# Interface edits in a minibinder against DNA protection during starvation protein 2

The target is DNA protection during starvation protein 2 from Bacteroidota.

Target sequence: MKPDLGITQKNLTAVHKILNGVLADGNILYIKLRKFHWNLSGDNFMELHLLFEDQYTQVGEAVDEVAERISTLGGTAIGTSIEFAKESQLKETPGKVPDTQGMLKELVADHETIVKSLRDNLDKVEEDHNDAGTADFLNGLMQEHEKMAWKLRKYFKES

Starting minibinder: MTIEEALAELRAAIKSGQGQEAAKKLLLGYYLEGDRESFAAVMRVLNKEDFVPDFTISELLKEQQ

This is the structural model for those sequences.
Amino acid sequence: MKPDLGITQKNLTAVHKILNGVLADGNILYIKLRKFHWNLSGDNFMELHLLFEDQYTQVGEAVDEVAERISTLGGTAIGTSIEFAKESQLKETPGKVPDTQGMLKELVADHETIVKSLRDNLDKVEEDHNDAGTADFLNGLMQEHEKMAWKLRKYFKES
Amino acid sequence: MTIEEALAELRAAIKSGQGQEAAKKLLLGYYLEGDRESFAAVMRVLNKEDFVPDFTISELLKEQQ
Repeated sequence: MKPDLGITQKNLTAVHKILNGVLADGNILYIKLRKFHWNLSGDNFMELHLLFEDQYTQVGEAVDEVAERISTLGGTAIGTSIEFAKESQLKETPGKVPDTQGMLKELVADHETIVKSLRDNLDKVEEDHNDAGTADFLNGLMQEHEKMAWKLRKYFKES
Repeated sequence: MTIEEALAELRAAIKSGQGQEAAKKLLLGYYLEGDRESFAAVMRVLNKEDFVPDFTISELLKEQQ
């Protein structure tokens, strides 16, 4: 049964595409946080091991909420690793594990990339696609990523 | 002091503006004792409260040496 939510099917389709991109980014970030959590060493290990775990737990919950939002709007969430890798703007480096400073640099950059993408997308879903509810949803997610990046910056040393 | 008492004092210290000194004392103390579970419990409270320490354990260990 298709939902009748006061949003045109054309606009719903555009919103579904935006949300699937957000879902892909979240899943790739989840994978990267877990990889770094497994492979951490060096200074501040206990703090960062726990912080990365906290962040991938938070990101895992967030991607579930994104997928549920897609379904709530009558869409289908993408769900394969191939789809996530194809649709995400985040970069992965198979076979390489950076040192602690490299991990922090990469994760902060990933959070910031996601924040900028969410900022652009919340304007679009509200102004172009008549979906203030999704704009509010994306705004909350953006603030979560802003906080996560802020916490990571504490451990990053400029060289 | 029990971990539950320590966490209660930490939350109170955060509210009163004394969170940095309380967090420093608890994290360093549990770290030096090798009490990983209590260290983790303190970190989880700090993260839930969006409290950012102005120190790291690496920095504090250098100061003690």

All structures and binding effects described here are computational predictions, not measurements.

## The binder's loop and its flanking helices

The first variant changes binder aspartate 54 to valine and serine 58 to glycine, and the predicted effect is negative. In the starting design, which serves as the template, Asp54 makes a backbone hydrogen bond to target Lys154, while Ser58 rests against target Asp43 and makes a backbone hydrogen bond to target Asn44. The variant has no reliable pose. Glycine may loosen the binder's fourth helix, but the two edits cannot be judged separately.

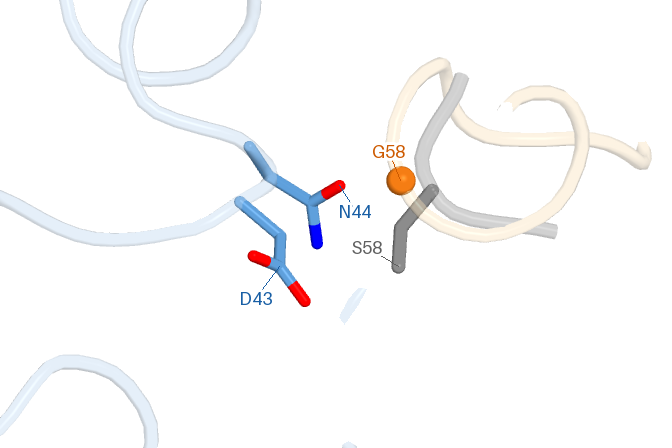
Serine 58 to glycine near target Asp43 and Asn44, with the old side chain in gray, the new in orange and target residues in blue. In every panel, a dashed line is a polar contact in that particular model; a bond that most other predictions lack is treated as absent in the text.

Changing phenylalanine 39 to valine together with valine 52 to tyrosine is predicted to destabilize the complex strongly. Binder Phe39, in the third helix, lies across target Met46, Glu47 and Leu50, and Val52, in the following loop, sits against target Trp150 and Lys154. The variant cannot be placed with confidence. Lost coverage at one site, crowding at the other, or both could be responsible.

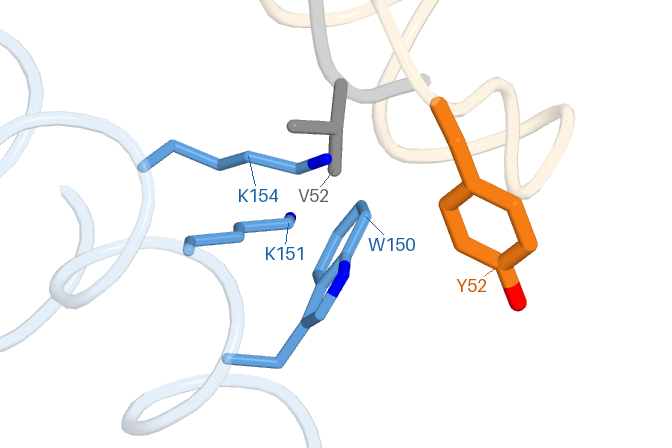
Valine 52 to tyrosine, with target Trp150, Lys151 and Lys154.

## The surface around target Met46 and Leu50

Arginine 36 to glutamine has a roughly neutral predicted effect, and the template is kept. Both side chains touch target Met46 from the third helix, and binder Thr56 gains a hydrogen bond to target Asn44. Arginine's positive charge therefore appears dispensable here.

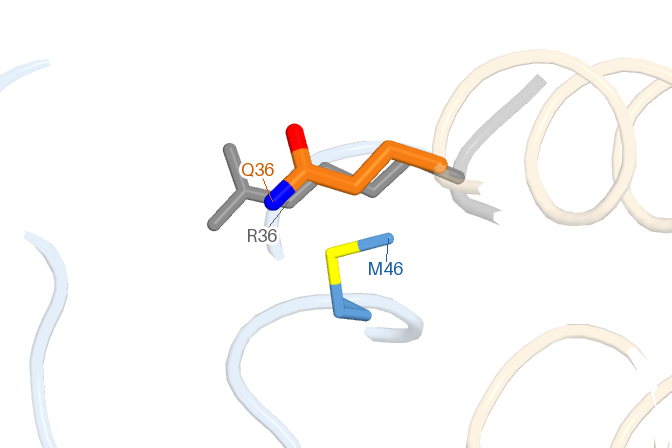
Arginine 36 to glutamine beside target Met46.

The pairing of tyrosine 31 to isoleucine with arginine 36 to leucine is predicted to destabilize the complex. Binder Tyr31, in the second helix, and Arg36 both contact target Met46 in the template. Aliphatic replacements might seem suited to a methionine, yet no dependable pose emerges. The shorter, branched side chains may fit less well, although neither edit is isolated.

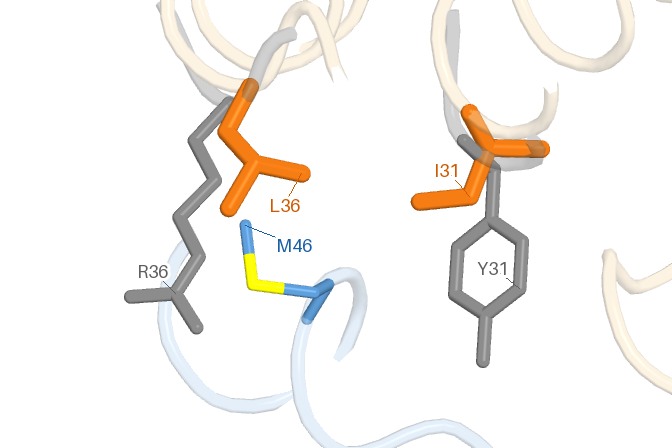
Tyrosine 31 to isoleucine and arginine 36 to leucine, with target Met46.

For tyrosine 31 to leucine combined with alanine 40 to serine, the predicted effect is strongly negative. The variant gives up the ring against target Met46 and puts a hydroxyl where binder Ala40 meets the nonpolar target Leu50. Either edit could weaken hydrophobic packing, but the pose is too uncertain to show which matters.

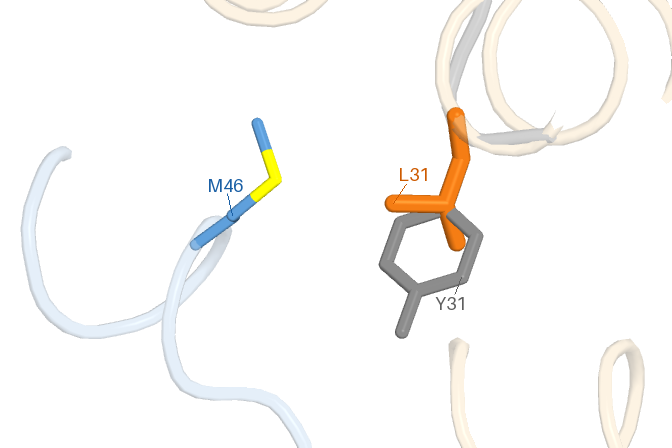
Tyrosine 31 to leucine near target Met46, with the variant laid onto the template's pose.

Phenylalanine 39 to tryptophan, made alongside aspartate 50 to glycine, has a negative predicted effect. Binder Asp50 forms salt bridges from the loop to target Lys147 and Lys151, which glycine cannot make. Tryptophan also brings a larger ring to the site on target Met46, Glu47 and Leu50. With no trustworthy pose, the cost cannot be divided between them.

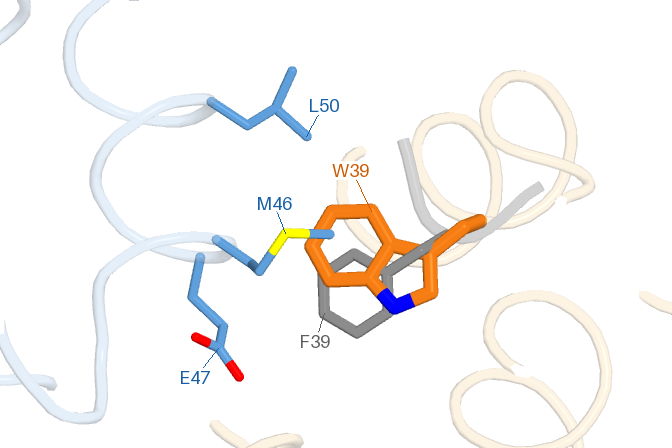
Phenylalanine 39 to tryptophan, with target Met46, Glu47 and Leu50.

## The third helix against target Leu51 and Asp54

Methionine 43 to phenylalanine is predicted to stabilize the complex strongly, and this variant becomes the template. Binder Met43 contacts target Glu47 and Leu50, and the phenylalanine keeps both while also reaching target Leu51. Nearby, binder Asn47 gains a hydrogen bond to target Asp54. A flat, rigid ring probably covers this pair of leucines better than a flexible methionine does.

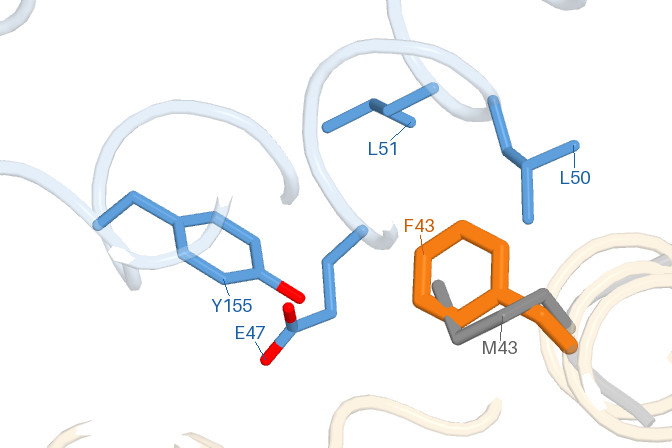
Methionine 43 to phenylalanine, with target Glu47, Leu50, Leu51 and Tyr155.

When asparagine 47 to methionine and isoleucine 57 to valine are added, the predicted effect is strongly positive, and both edits enter the template. Binder Met47 gives up asparagine's side-chain hydrogen bonds to target Asp54 and Lys151, packs against that aspartate and retains the backbone hydrogen bond to the lysine. Val57, in the fourth helix, keeps its backbone hydrogen bond to target Glu47 but no longer packs there.

The loop's contacts change too. Binder Val52 now also meets target Lys151 and Tyr155, and Thr56 meets target Glu47, while the backbone hydrogen bonds from binder Asp54 and Ser58 disappear. Closer loop packing may outweigh the lost bonds, though the credit belongs to the two edits jointly.

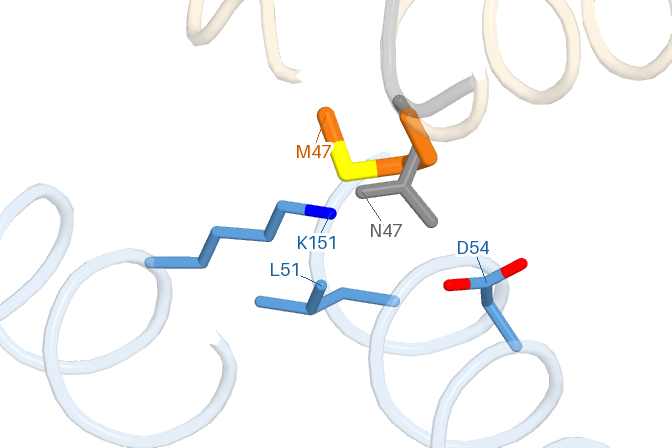
Asparagine 47 to methionine, with target Leu51, Asp54 and Lys151.

Enlarging the ring, phenylalanine 43 to tryptophan, gives a strongly negative predicted effect. Tryptophan keeps the contacts with target Glu47, Leu50 and Leu51, and adds packing with Tyr155 and a hydrogen bond to target Asp54. Binder Met47 meanwhile shifts from that aspartate to target Lys151. The added contacts do not explain the result; the indole may simply be too bulky for a site that suits phenylalanine.

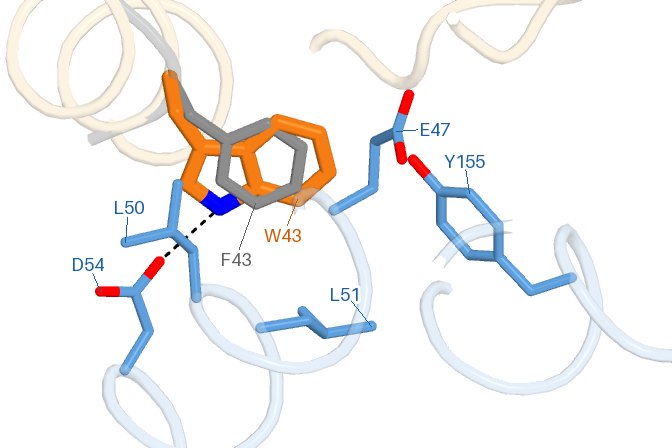
Phenylalanine 43 to tryptophan, with target Glu47, Leu50, Leu51, Asp54 and Tyr155.

## The loop by target Tyr155 and the Met46 patch

Proline 53 to glycine is predicted to destabilize the complex. Binder Pro53 only grazes target Tyr155, and glycine makes similarly marginal contact with target Lys154. The neighbors change more: binder Val52 leaves target Lys151 and Tyr155, and Thr56 stops packing against target Glu47. New contacts from binder Phe55, Val57 and Ser58 evidently do not compensate. Proline's constrained backbone may hold the loop in a favorable shape.

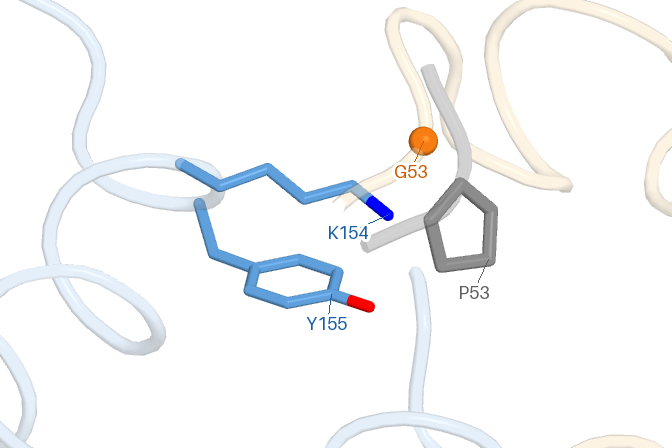
Proline 53 to glycine, with target Lys154 and Tyr155.

With tyrosine 31 to methionine, the predicted effect is strongly negative. The methionine still touches target Met46, but contacts shift farther away. Binder Val52 loses target Tyr155, Thr56 loses its packing with target Glu47, and Glu59 loses its salt bridge to target Lys157, while Val57 and Ser58 gain contacts. The ring may help set how the whole binder sits, consistent with the earlier variants that remove it.

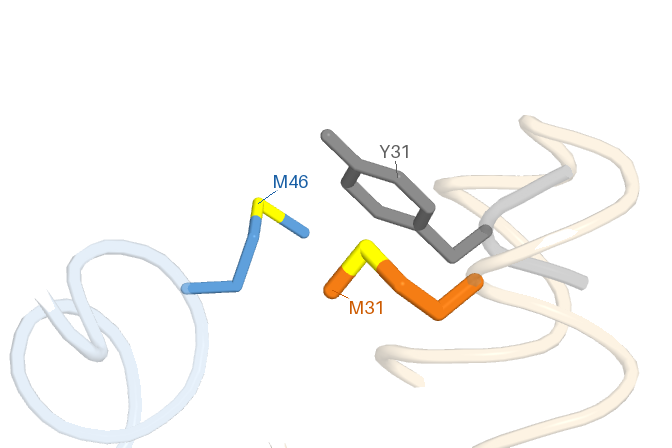
Tyrosine 31 to methionine beside target Met46.

On its own, phenylalanine 39 to leucine is predicted to destabilize the complex markedly. Leucine is also hydrophobic, but no credible pose remains once it replaces the ring spanning target Met46, Glu47 and Leu50. Taken with the valine and tryptophan variants, each of which carries a second edit, this suggests that the site depends on phenylalanine's particular size and shape.

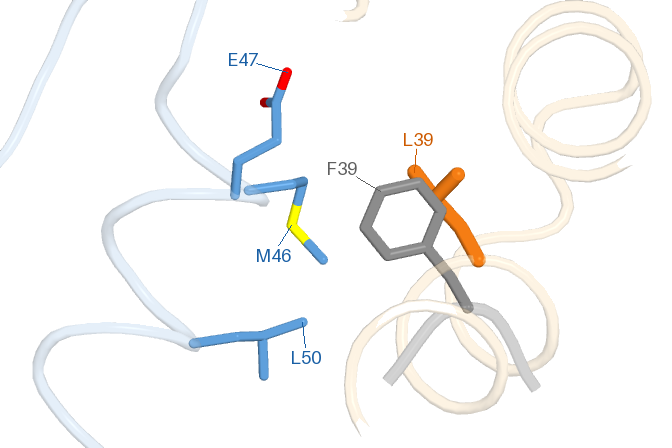
Phenylalanine 39 to leucine, with target Met46, Glu47 and Leu50.

Proline 53 to leucine has a large negative predicted effect. Despite its size, leucine only brushes target Lys154. Binder Val52 again loses target Lys151 and Tyr155, Asp50 stops packing against Lys151, and binder Lys62 comes close to the like-charged target Lys157. Since a smaller and a larger residue both disturb the neighbors, proline probably contributes through loop geometry.

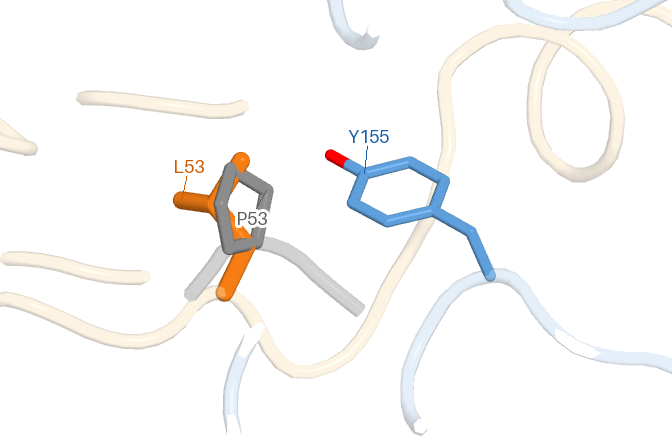
Proline 53 to leucine near target Tyr155.

## Charged contacts along the interface

Aspartate 50 to glutamate preserves the charge, and the predicted effect is strongly negative. Binder Asp50 packs against and forms salt bridges with both target Lys147 and Lys151, whereas glutamate retains only the bridge to Lys147. Binder Met47 also loses its backbone hydrogen bond to Lys151, and Val52 and Thr56 lose some packing. The extra methylene seems to carry the carboxylate beyond the point where it can serve both lysines.

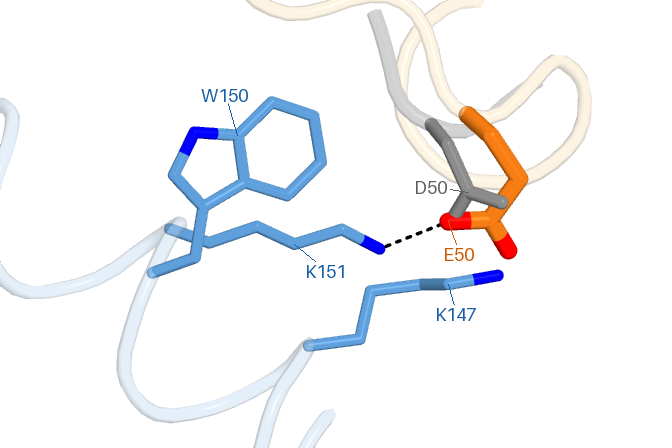
Aspartate 50 to glutamate, with target Lys147, Trp150 and Lys151.

In the fourth helix, serine 58 to glutamate with glutamate 59 to lysine leaves predicted stability about the same, so neither edit is carried forward. Binder Ser58 only skims target Asp43 and Asn44. Glu58 packs against Asp43, despite their like charges, and forms a hydrogen bond to the backbone of Asn44. Lys59 finds no steady partner, so the salt bridge to target Lys157 is lost, as is the one between binder Lys62 and target Asp43. The gains and losses may cancel, or these bridges may contribute little.

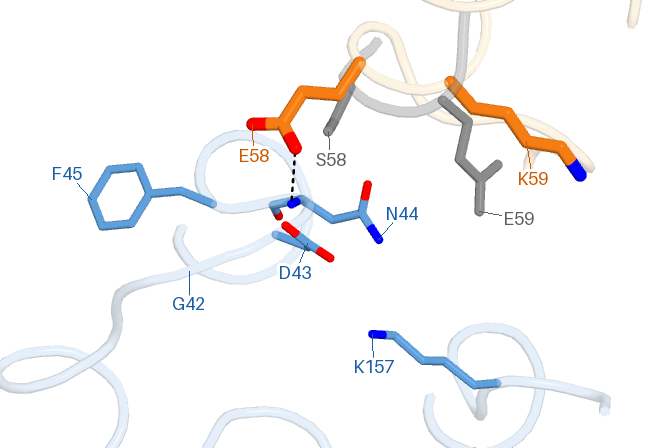
Serine 58 to glutamate and glutamate 59 to lysine, with target Asp43, Asn44 and Lys157.

Methionine 47 to aspartate is predicted to destabilize the complex substantially. The aspartate keeps the backbone hydrogen bond to target Lys151 and adds a salt bridge to it, but it also lies against the like-charged target Asp54. Binder Arg44 gains a salt bridge to that same target aspartate, and Val52 loses target Tyr155. Charge repulsion and the loss of a nonpolar side chain probably cost more than the new bridges return.

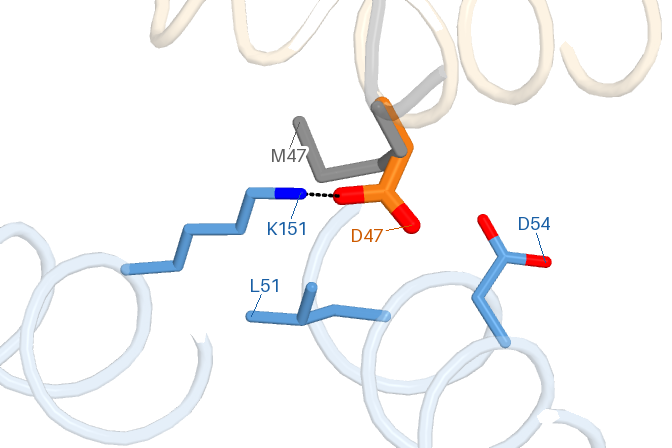
Methionine 47 to aspartate, with target Leu51, Asp54 and Lys151.

## The resulting interface

The best design carries methionine 43 to phenylalanine, asparagine 47 to methionine and isoleucine 57 to valine. Its complex is predicted to be far more stable than the starting one, and its interface is modelled with confidence.

Final minibinder: MTIEEALAELRAAIKSGQGQEAAKKLLLGYYLEGDRESFAAVFRVLMKEDFVPDFTVSELLKEQQ

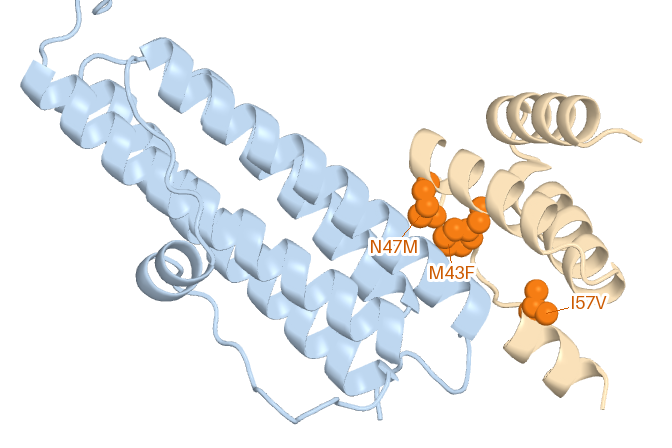
The whole final complex, with the target in pale blue, the binder in pale orange and side chains that differ from the start as orange spheres.

The predictions favor closely fitted aromatic rings over the target's Met46, Leu50 and Leu51: tyrosine at binder position 31 and phenylalanine at 39 and 43, with the small Ala40 alongside. They favor uncharged methionine at 47, by target Asp54 and Lys151, paired with valine at 57, whose backbone bonds to target Glu47. In the binder's loop, they favor a short aspartate at 50 that bridges target Lys147 and Lys151, and proline at 53. That proline appears to keep Val52 against target Lys151 and Tyr155, with Thr56 close by on target Asn44 and Glu47.

Binder positions 36, 58 and 59 appear more tolerant. The predictions disfavor aliphatic replacements for the rings at 31 and 39, tryptophan at 43, a negative charge at 47, a longer acid at 50 and removal of the loop proline. On this target, additional contacts or salt bridges do not by themselves improve predicted binding, and side-chain fit and loop shape appear to matter more.